# Shaping a minibinder against a WGR domain-containing protein

The target is a WGR domain-containing protein from Thalassobaculaceae.

Target sequence: MLSLVYLRLRLIDTERNRNRVYELEIDHDLFGVITVTARFGRHRVRLRDVVSIARNLDDANCIAACVLRRRLSARRRLGNAYVLTMADGDCAPLVSHWHKAGGADRRGAIISSIKQQKPYVAPVELPLFAA

Starting minibinder: LRELLRKFKRDKNIYKDSFDFYRDYRRRRRDDDDDDAADFVKYFNEDSSRLFLALLELYEIYIEELERAQ

Predicted starting complex, target first:
Amino acid sequence: MLSLVYLRLRLIDTERNRNRVYELEIDHDLFGVITVTARFGRHRVRLRDVVSIARNLDDANCIAACVLRRRLSARRRLGNAYVLTMADGDCAPLVSHWHKAGGADRRGAIISSIKQQKPYVAPVELPLFAA
Amino acid sequence: LRELLRKFKRDKNIYKDSFDFYRDYRRRRRDDDDDDAADFVKYFNEDSSRLFLALLELYEIYIEELERAQ
Repeated sequence: MLSLVYLRLRLIDTERNRNRVYELEIDHDLFGVITVTARFGRHRVRLRDVVSIARNLDDANCIAACVLRRRLSARRRLGNAYVLTMADGDCAPLVSHWHKAGGADRRGAIISSIKQQKPYVAPVELPLFAA
Repeated sequence: LRELLRKFKRDKNIYKDSFDFYRDYRRRRRDDDDDDAADFVKYFNEDSSRLFLALLELYEIYIEELERAQ
């Protein structure tokens, strides 16, 4: 099952022994709630998930844009920059924000901006749940 | 049924990891040099996360009944 929006960022700095992944994902959960999930940590060690509940898709994009923009300060704070390595789904607004704010893509980044109108399966459409 | 089970497992893991992360983060709140950990915490909704974890547990019972009926 594909998420509505997916972005992956990497920060690699061998001098400071940093090898970080930062993923952002916008999706619907089983209850129809729009979620923004950040998944981050050291590559191949342990990634932590943090989920936020969004009121609607615009709210979700605002949350994602905010945390994405915070990744741009990494060079000043951490000594090296995050680069975008992958973007998928209805990701054009966030990718545009990343680039307009001065964000870089990794060489060979996979960016697939597709406006998705995926059928949403709400709990009310399942036999046991009433909305 | 297979897609429903995959979605269920994914959602459950995400909400559980998020709740565990937030609980651990609050105990170690003095660490300010890792903005990746800090900046998303302000968007965390504990009451909603608890509610959805509880609902996922109930939904698991339903899924198990569907599997048993096959």

All structures here are computed models, and every effect on binding is an estimate that no experiment has tested.

## Round 1: L56I

What happens when L56I moves a side-chain branch point in the binder's third helix? Predicted affinity is much higher, and this variant replaces the starting design as the reference, the best design so far.

Leu56 rests against target Phe31, whereas Ile56 has no lasting contact. The binder shifts, however: its Phe8 meets target Phe31, its Tyr22 hydrogen-bonds to the backbone of target Val51, and its Asp32 pairs with target Arg18. Binder Lys7 lets go of target Asp27, His28 and Asp29. The benefit probably comes from this repositioning.

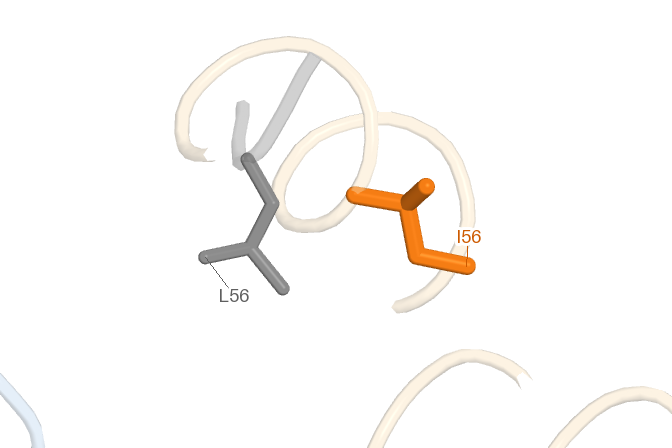
L56I, with the old binder overlaid on the new pose, the old side chain gray and the new one orange; target residues, blue in close-ups, are too distant to appear. Throughout, dashed lines are the polar contacts of just the one model drawn; only those that persist from model to model count as bonds in the text.

## Round 2: R28I+F52G+L55Q

How does the binder respond to R28I+F52G+L55Q, in a loop and the third helix? It is predicted to bind far worse.

In the reference, binder Phe52 covers target Val51 and Ile53, binder Leu55 touches target Val33, and binder Arg28 sits near the like-charged target Arg48. The variant cannot be placed reliably, so its contacts are unknown. Stripping hydrophobic cover from the target's strands is a plausible cause, though the mutations are not separated.

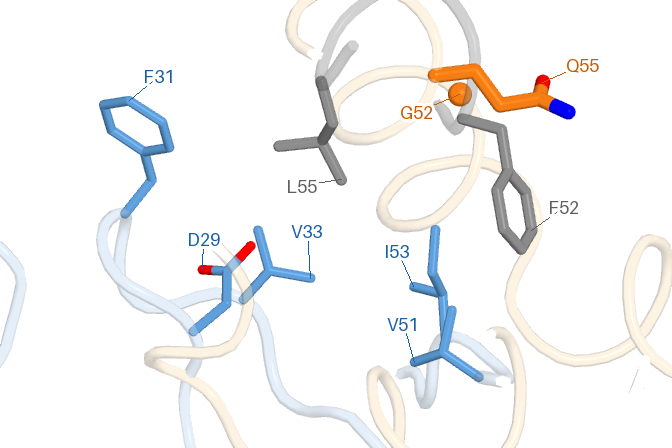
F52G and L55Q, overlaid on the reference pose near target Phe31, Val33, Val51 and Ile53.

## Round 3: R10K

Does it matter if R10K exchanges one positive residue for another in the first helix? The mutation is predicted to be neutral, and the reference stays.

Arg10 only grazes target Asp49, and Lys10 makes no persistent contact. Elsewhere, binder Tyr62 picks up target Phe129. Position 10 seems to have little to lose.

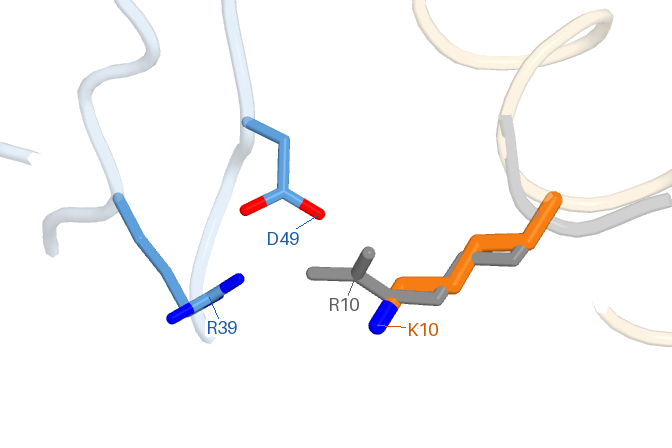
R10K beside target Arg39 and Asp49.

## Round 4: Y43Q

What if Y43Q replaces a ring with an amide in the second helix? The variant is a poorer predicted binder.

Tyr43 lies against Ile63 on a target helix, while Gln43 merely brushes it and target Ser52. Despite new contacts elsewhere, salt bridges from binder Asp32, Asp33 and Asp34 also disappear. A flexible polar side chain is probably a poor partner for this hydrophobic spot.

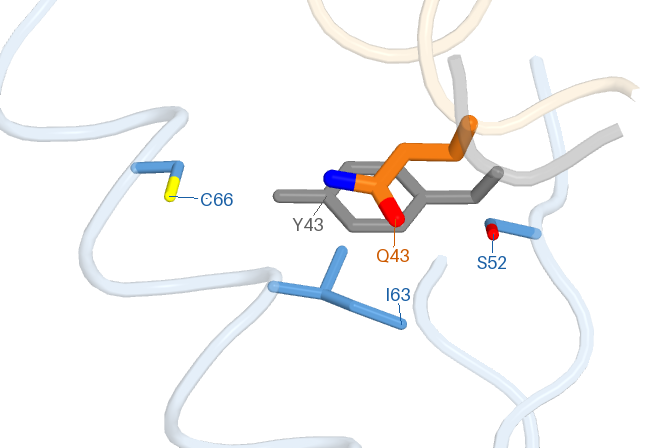
Y43Q with target Ser52, Ile63 and Cys66.

## Round 5: I14L+D36M+Y59W

What comes of I14L+D36M+Y59W, one mutation in each helix? Predicted affinity is much lower.

Binder Leu14 keeps the contacts of Ile14 with target Asp49 and Val51, adding Val50. Met36 still lies on target Phe40 but forfeits the salt bridges of Asp36 to target Arg20 and Arg71. Trp59 stays against target Leu30 and Phe31, without the hydrogen bonds of Tyr59 to target Asp29 and the Leu30 backbone. Packing apparently cannot replace these polar links, although no single mutation can be blamed.

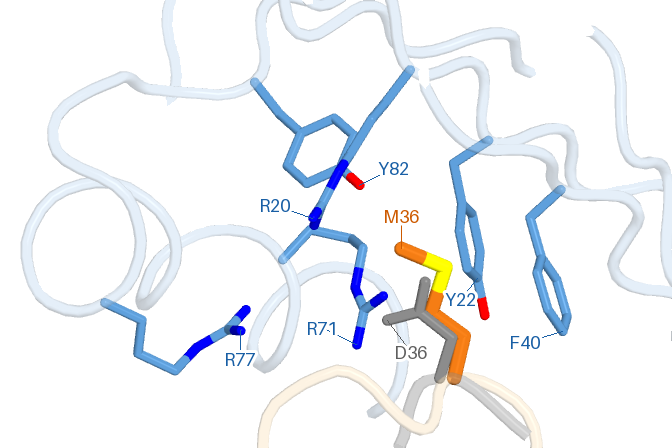
D36M among target Arg20, Tyr22, Phe40 and Arg71.

## Round 6: Y15R

How does Y15R fare, bringing a positive charge to the first helix? It is predicted to be strongly deleterious.

Tyr15 hydrogen-bonds to target Asp29 while its ring lies over target Val51 and Ile53. Arginine could in principle pair with the aspartate, yet no convincing bound arrangement emerges. The site seems to need a hydrophobic ring as well as a polar tip.

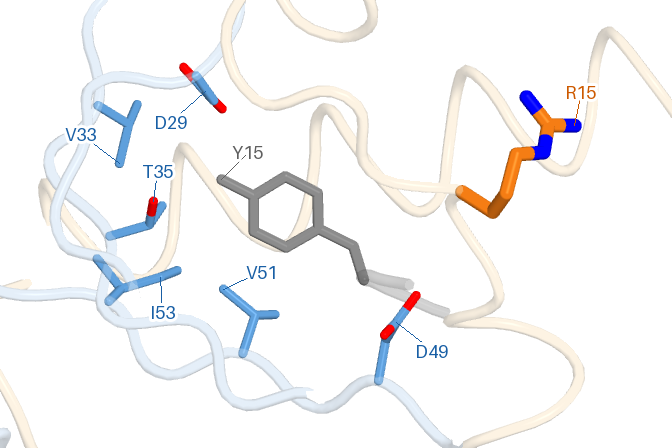
Y15R, overlaid on the reference pose near target Asp29, Thr35, Val51 and Ile53.

## Round 7: Y15K

And what about lysine at the same position, Y15K? This variant is also predicted to bind far worse than the reference.

Again its placement is too uncertain to read contacts from. Both results suggest that a charge complementary to target Asp29 cannot make up for tyrosine's fit against target Val51 and Ile53.

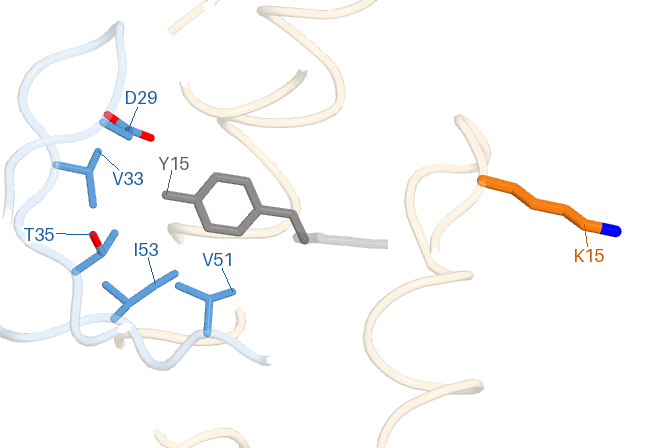
Y15K, overlaid on the reference pose near target Asp29, Val33, Val51 and Ile53.

## Round 8: K7M+A37I+Y62W

Where does K7M+A37I+Y62W lead, with more hydrophobic character in every helix? It gives lower predicted affinity.

Binder Met7 settles on target Leu30 and binder Ile37 on target Phe40, where Lys7 and Ala37 make only glancing contact. Trp62 keeps target Phe31 but loses the contact of Tyr62 with target Leu128. The salt bridge from binder Asp34 to target Arg48 also goes. Such losses may outweigh the added packing, but the responsible mutation is unclear.

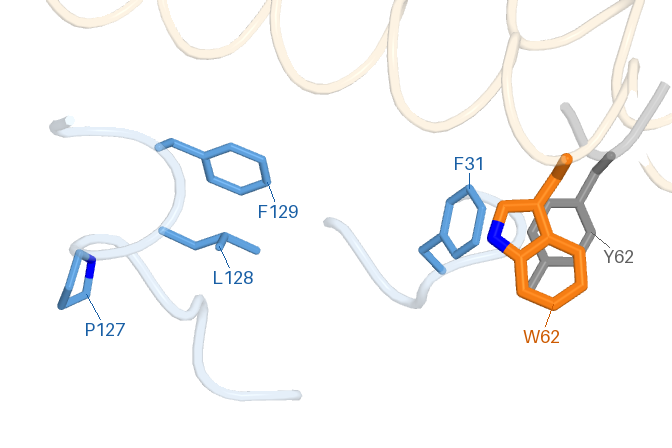
Y62W with target Phe31, Pro127, Leu128 and Phe129.

## Round 9: F52V

What does F52V do, placing a smaller hydrophobic residue in the third helix? It makes a much poorer predicted binder.

Phe52 sits on target Val51 and Ile53, whereas Val52 meets target Phe31 in a shifted pose. Gains from round 1 are undone: binder Phe8 leaves target Phe31, and binder Tyr22 loses its hydrogen bond to target Val51. The large ring likely holds the binder in register, which would also fit round 2.

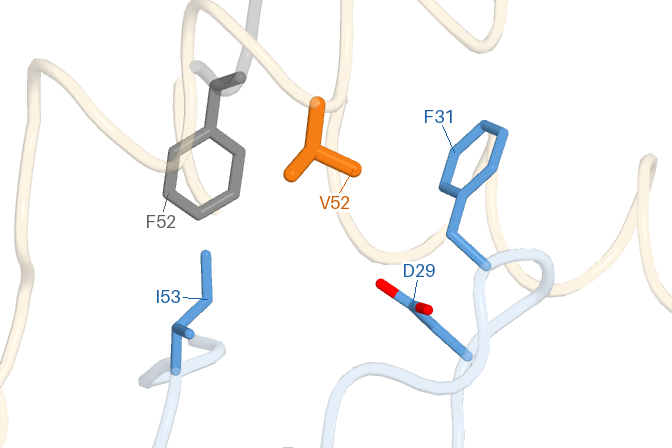
F52V, with the old binder overlaid on the new pose near target Asp29, Phe31 and Ile53.

## Round 10: K7M+Y15H+D36Y

How does K7M+Y15H+D36Y play out across the first two helices? The combination is predicted to be strongly deleterious.

Binder Met7 again rests on target Leu30. His15 preserves the hydrogen bond to target Asp29 but not the packing on target Val51 and Ile53. Tyr36 hydrogen-bonds to target Arg20 and Tyr22, giving up the salt bridges to Arg20 and Arg71. Hydrogen bonds alone seem insufficient here, though the individual effects remain entangled.

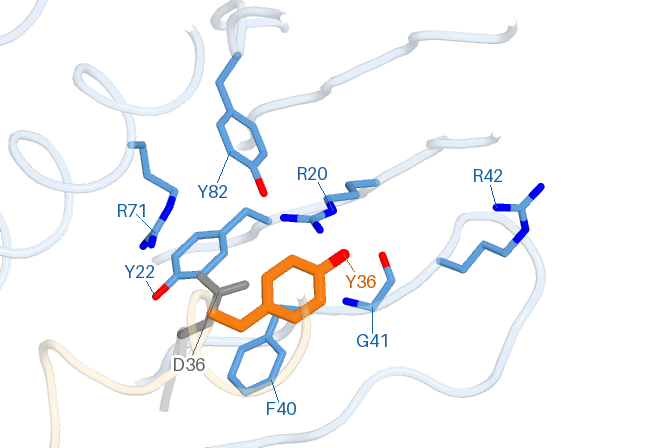
D36Y among target Arg20, Tyr22, Phe40, Arg71 and Tyr82.

## Round 11: D33E

Does lengthening an acidic side chain in the second helix, D33E, change anything? Predicted affinity is about the same, so Asp33 stays.

Asp33 forms a salt bridge with target Arg20, while Glu33 finds no regular partner. Binder Asp32 also releases target Arg18, and binder Tyr62 gains target Phe129. These particular salt bridges appear dispensable.

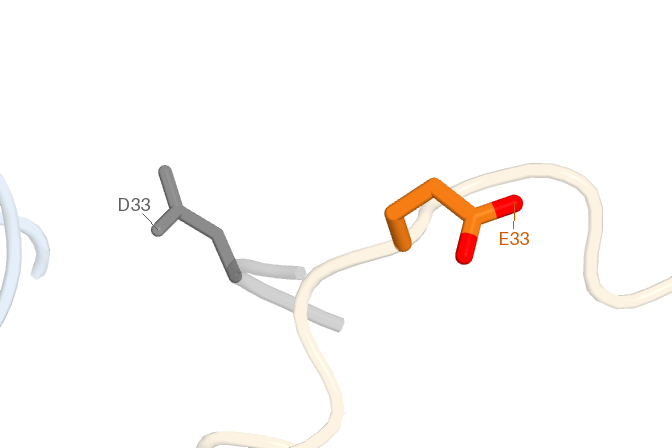
D33E, with the old binder overlaid on the new pose and no target residue near enough to draw.

## Round 12: D34Y

One position along, what follows when D34Y turns an acid into an aromatic residue? The variant is predicted to bind worse.

Asp34 pairs with target Arg48, but Tyr34 does not settle on the target. Binder Asp39 also loses its salt bridge to target Arg71, and binder Phe40 leaves target Ile63. The charge at position 34 may help seat the whole helix.

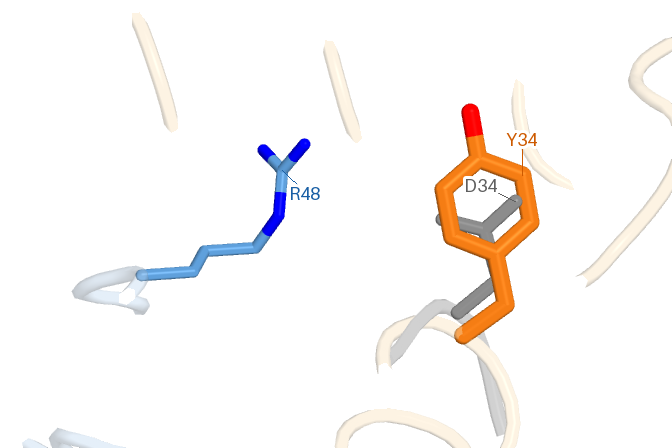
D34Y beside target Arg48.

## Round 13: D11I+Y43F+R50K

What is the effect of D11I+Y43F+R50K, again spanning all three helices? This is a better predicted binder, and it becomes the reference with all three mutations.

Asp11 only skims target Asp29 and Leu30, whereas Ile11 nestles against Leu30. Phe43 retains the contact of Tyr43 with target Ile63 and adds Cys66. Neither Arg50 nor Lys50 consistently engages the target. Better hydrophobic matching at positions 11 and 43 plausibly outweighs the contacts lost by binder Asp33 and Phe40 with target Arg20 and Val36, respectively, but no mutation earns the credit alone.

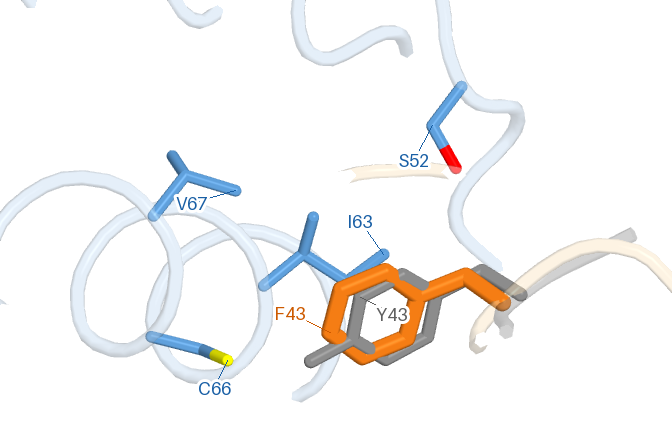
Y43F with target Ser52, Ile63, Cys66 and Val67.

## Round 14: F43Q

How does the new reference take to F43Q? Its predicted affinity becomes far lower.

Gln43 still reaches target Ile63 but loses Cys66, and contacts gained elsewhere do not compensate. Glutamine has now fallen short of both tyrosine and phenylalanine, suggesting that this target helix prefers a broad, nonpolar ring.

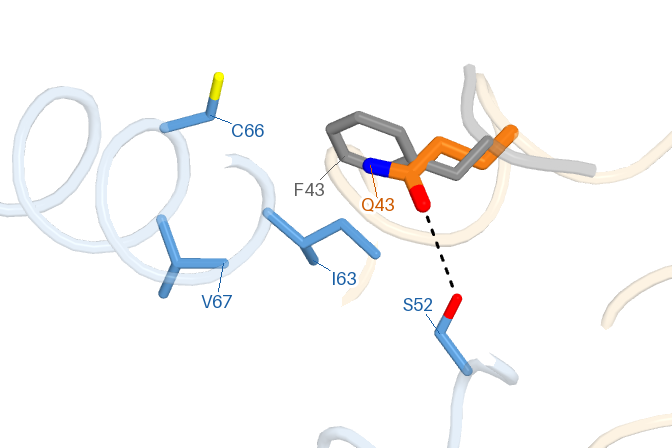
F43Q with target Ser52, Ile63, Cys66 and Val67.

## Round 15: R28W

What if R28W puts a bulky ring in the binder's loop? The change is predicted to be neutral and is not kept.

Neither Arg28 nor Trp28 stays in contact with the target here. This tolerance hints that the loss in round 2 comes from its helix mutations, although both the substitution and the reference differ.

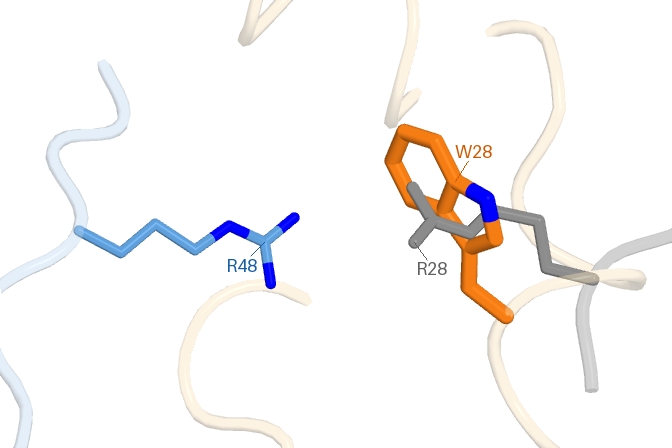
R28W near target Arg48.

## Round 16: I14L+S18N+L51I

What does I14L+S18N+L51I do to the first and third helices? The variant is predicted to bind about equally well, leaving the reference in place.

Binder Leu14 keeps target Asp49 but loses Val51. Like Ser18, Asn18 hydrogen-bonds to the backbone of target Val51, and it adds that of Asp49. Binder Ile51 retains target Ile53 and gains Val33. Meanwhile, binder Phe8 and Ile11 lose target Phe31 and Leu30, respectively, so gains and losses may cancel.

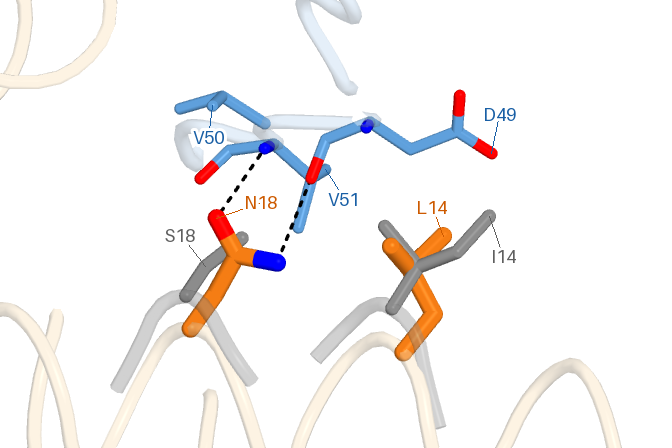
S18N and I14L along target Asp49, Val50 and Val51.

## What the target wants from a binder

The best design overall comes from round 13. It carries D11I+Y43F+R50K+L56I and is predicted to bind far better than the start, with a confidently modelled interface.

Final sequence: LRELLRKFKRIKNIYKDSFDFYRDYRRRRRDDDDDDAADFVKFFNEDSSKLFLALIELYEIYIEELERAQ

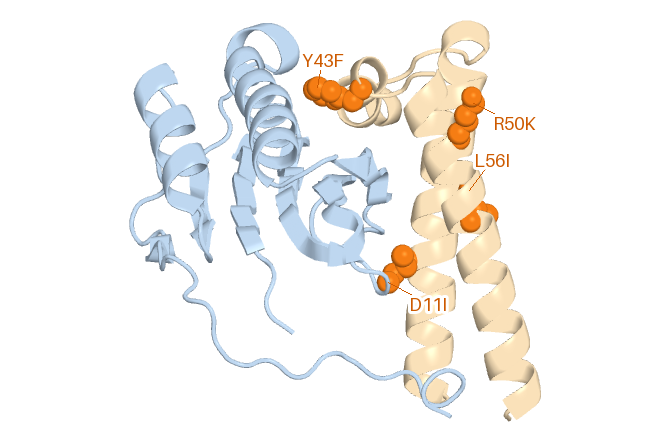
The final complex, with the target pale blue, the binder pale orange and side chains that differ from the start as orange spheres.

On the target's strands, the predictions favor aromatic residues at binder positions 15 and 52, covering target Val51 and Ile53, with Tyr15 also hydrogen-bonding to target Asp29. Binder Ser18 and Tyr22 supply hydrogen bonds to the backbone of target Val51.

Around target Leu30 and Phe31, the favored design places the nonpolar surfaces of binder Phe8, Ile11, Tyr59 and Tyr62, with Tyr59 adding hydrogen bonds, though none is tested alone. Isoleucine is preferred to leucine at binder position 56, apparently through its effect on the pose.

In the binder's second helix, the predictions favor a ring at position 43 against target Ile63 and Cys66, alongside binder Phe40. They also favor an acid at position 34 facing target Arg48, and probably at 36 facing target Arg20 and Arg71.

The changes to avoid are positive residues at binder position 15, small ones at 52, glutamine at 43, and trading those acids for bulk. Positions 10, 28 and 33 tolerate the single mutations tried, with no predicted gain.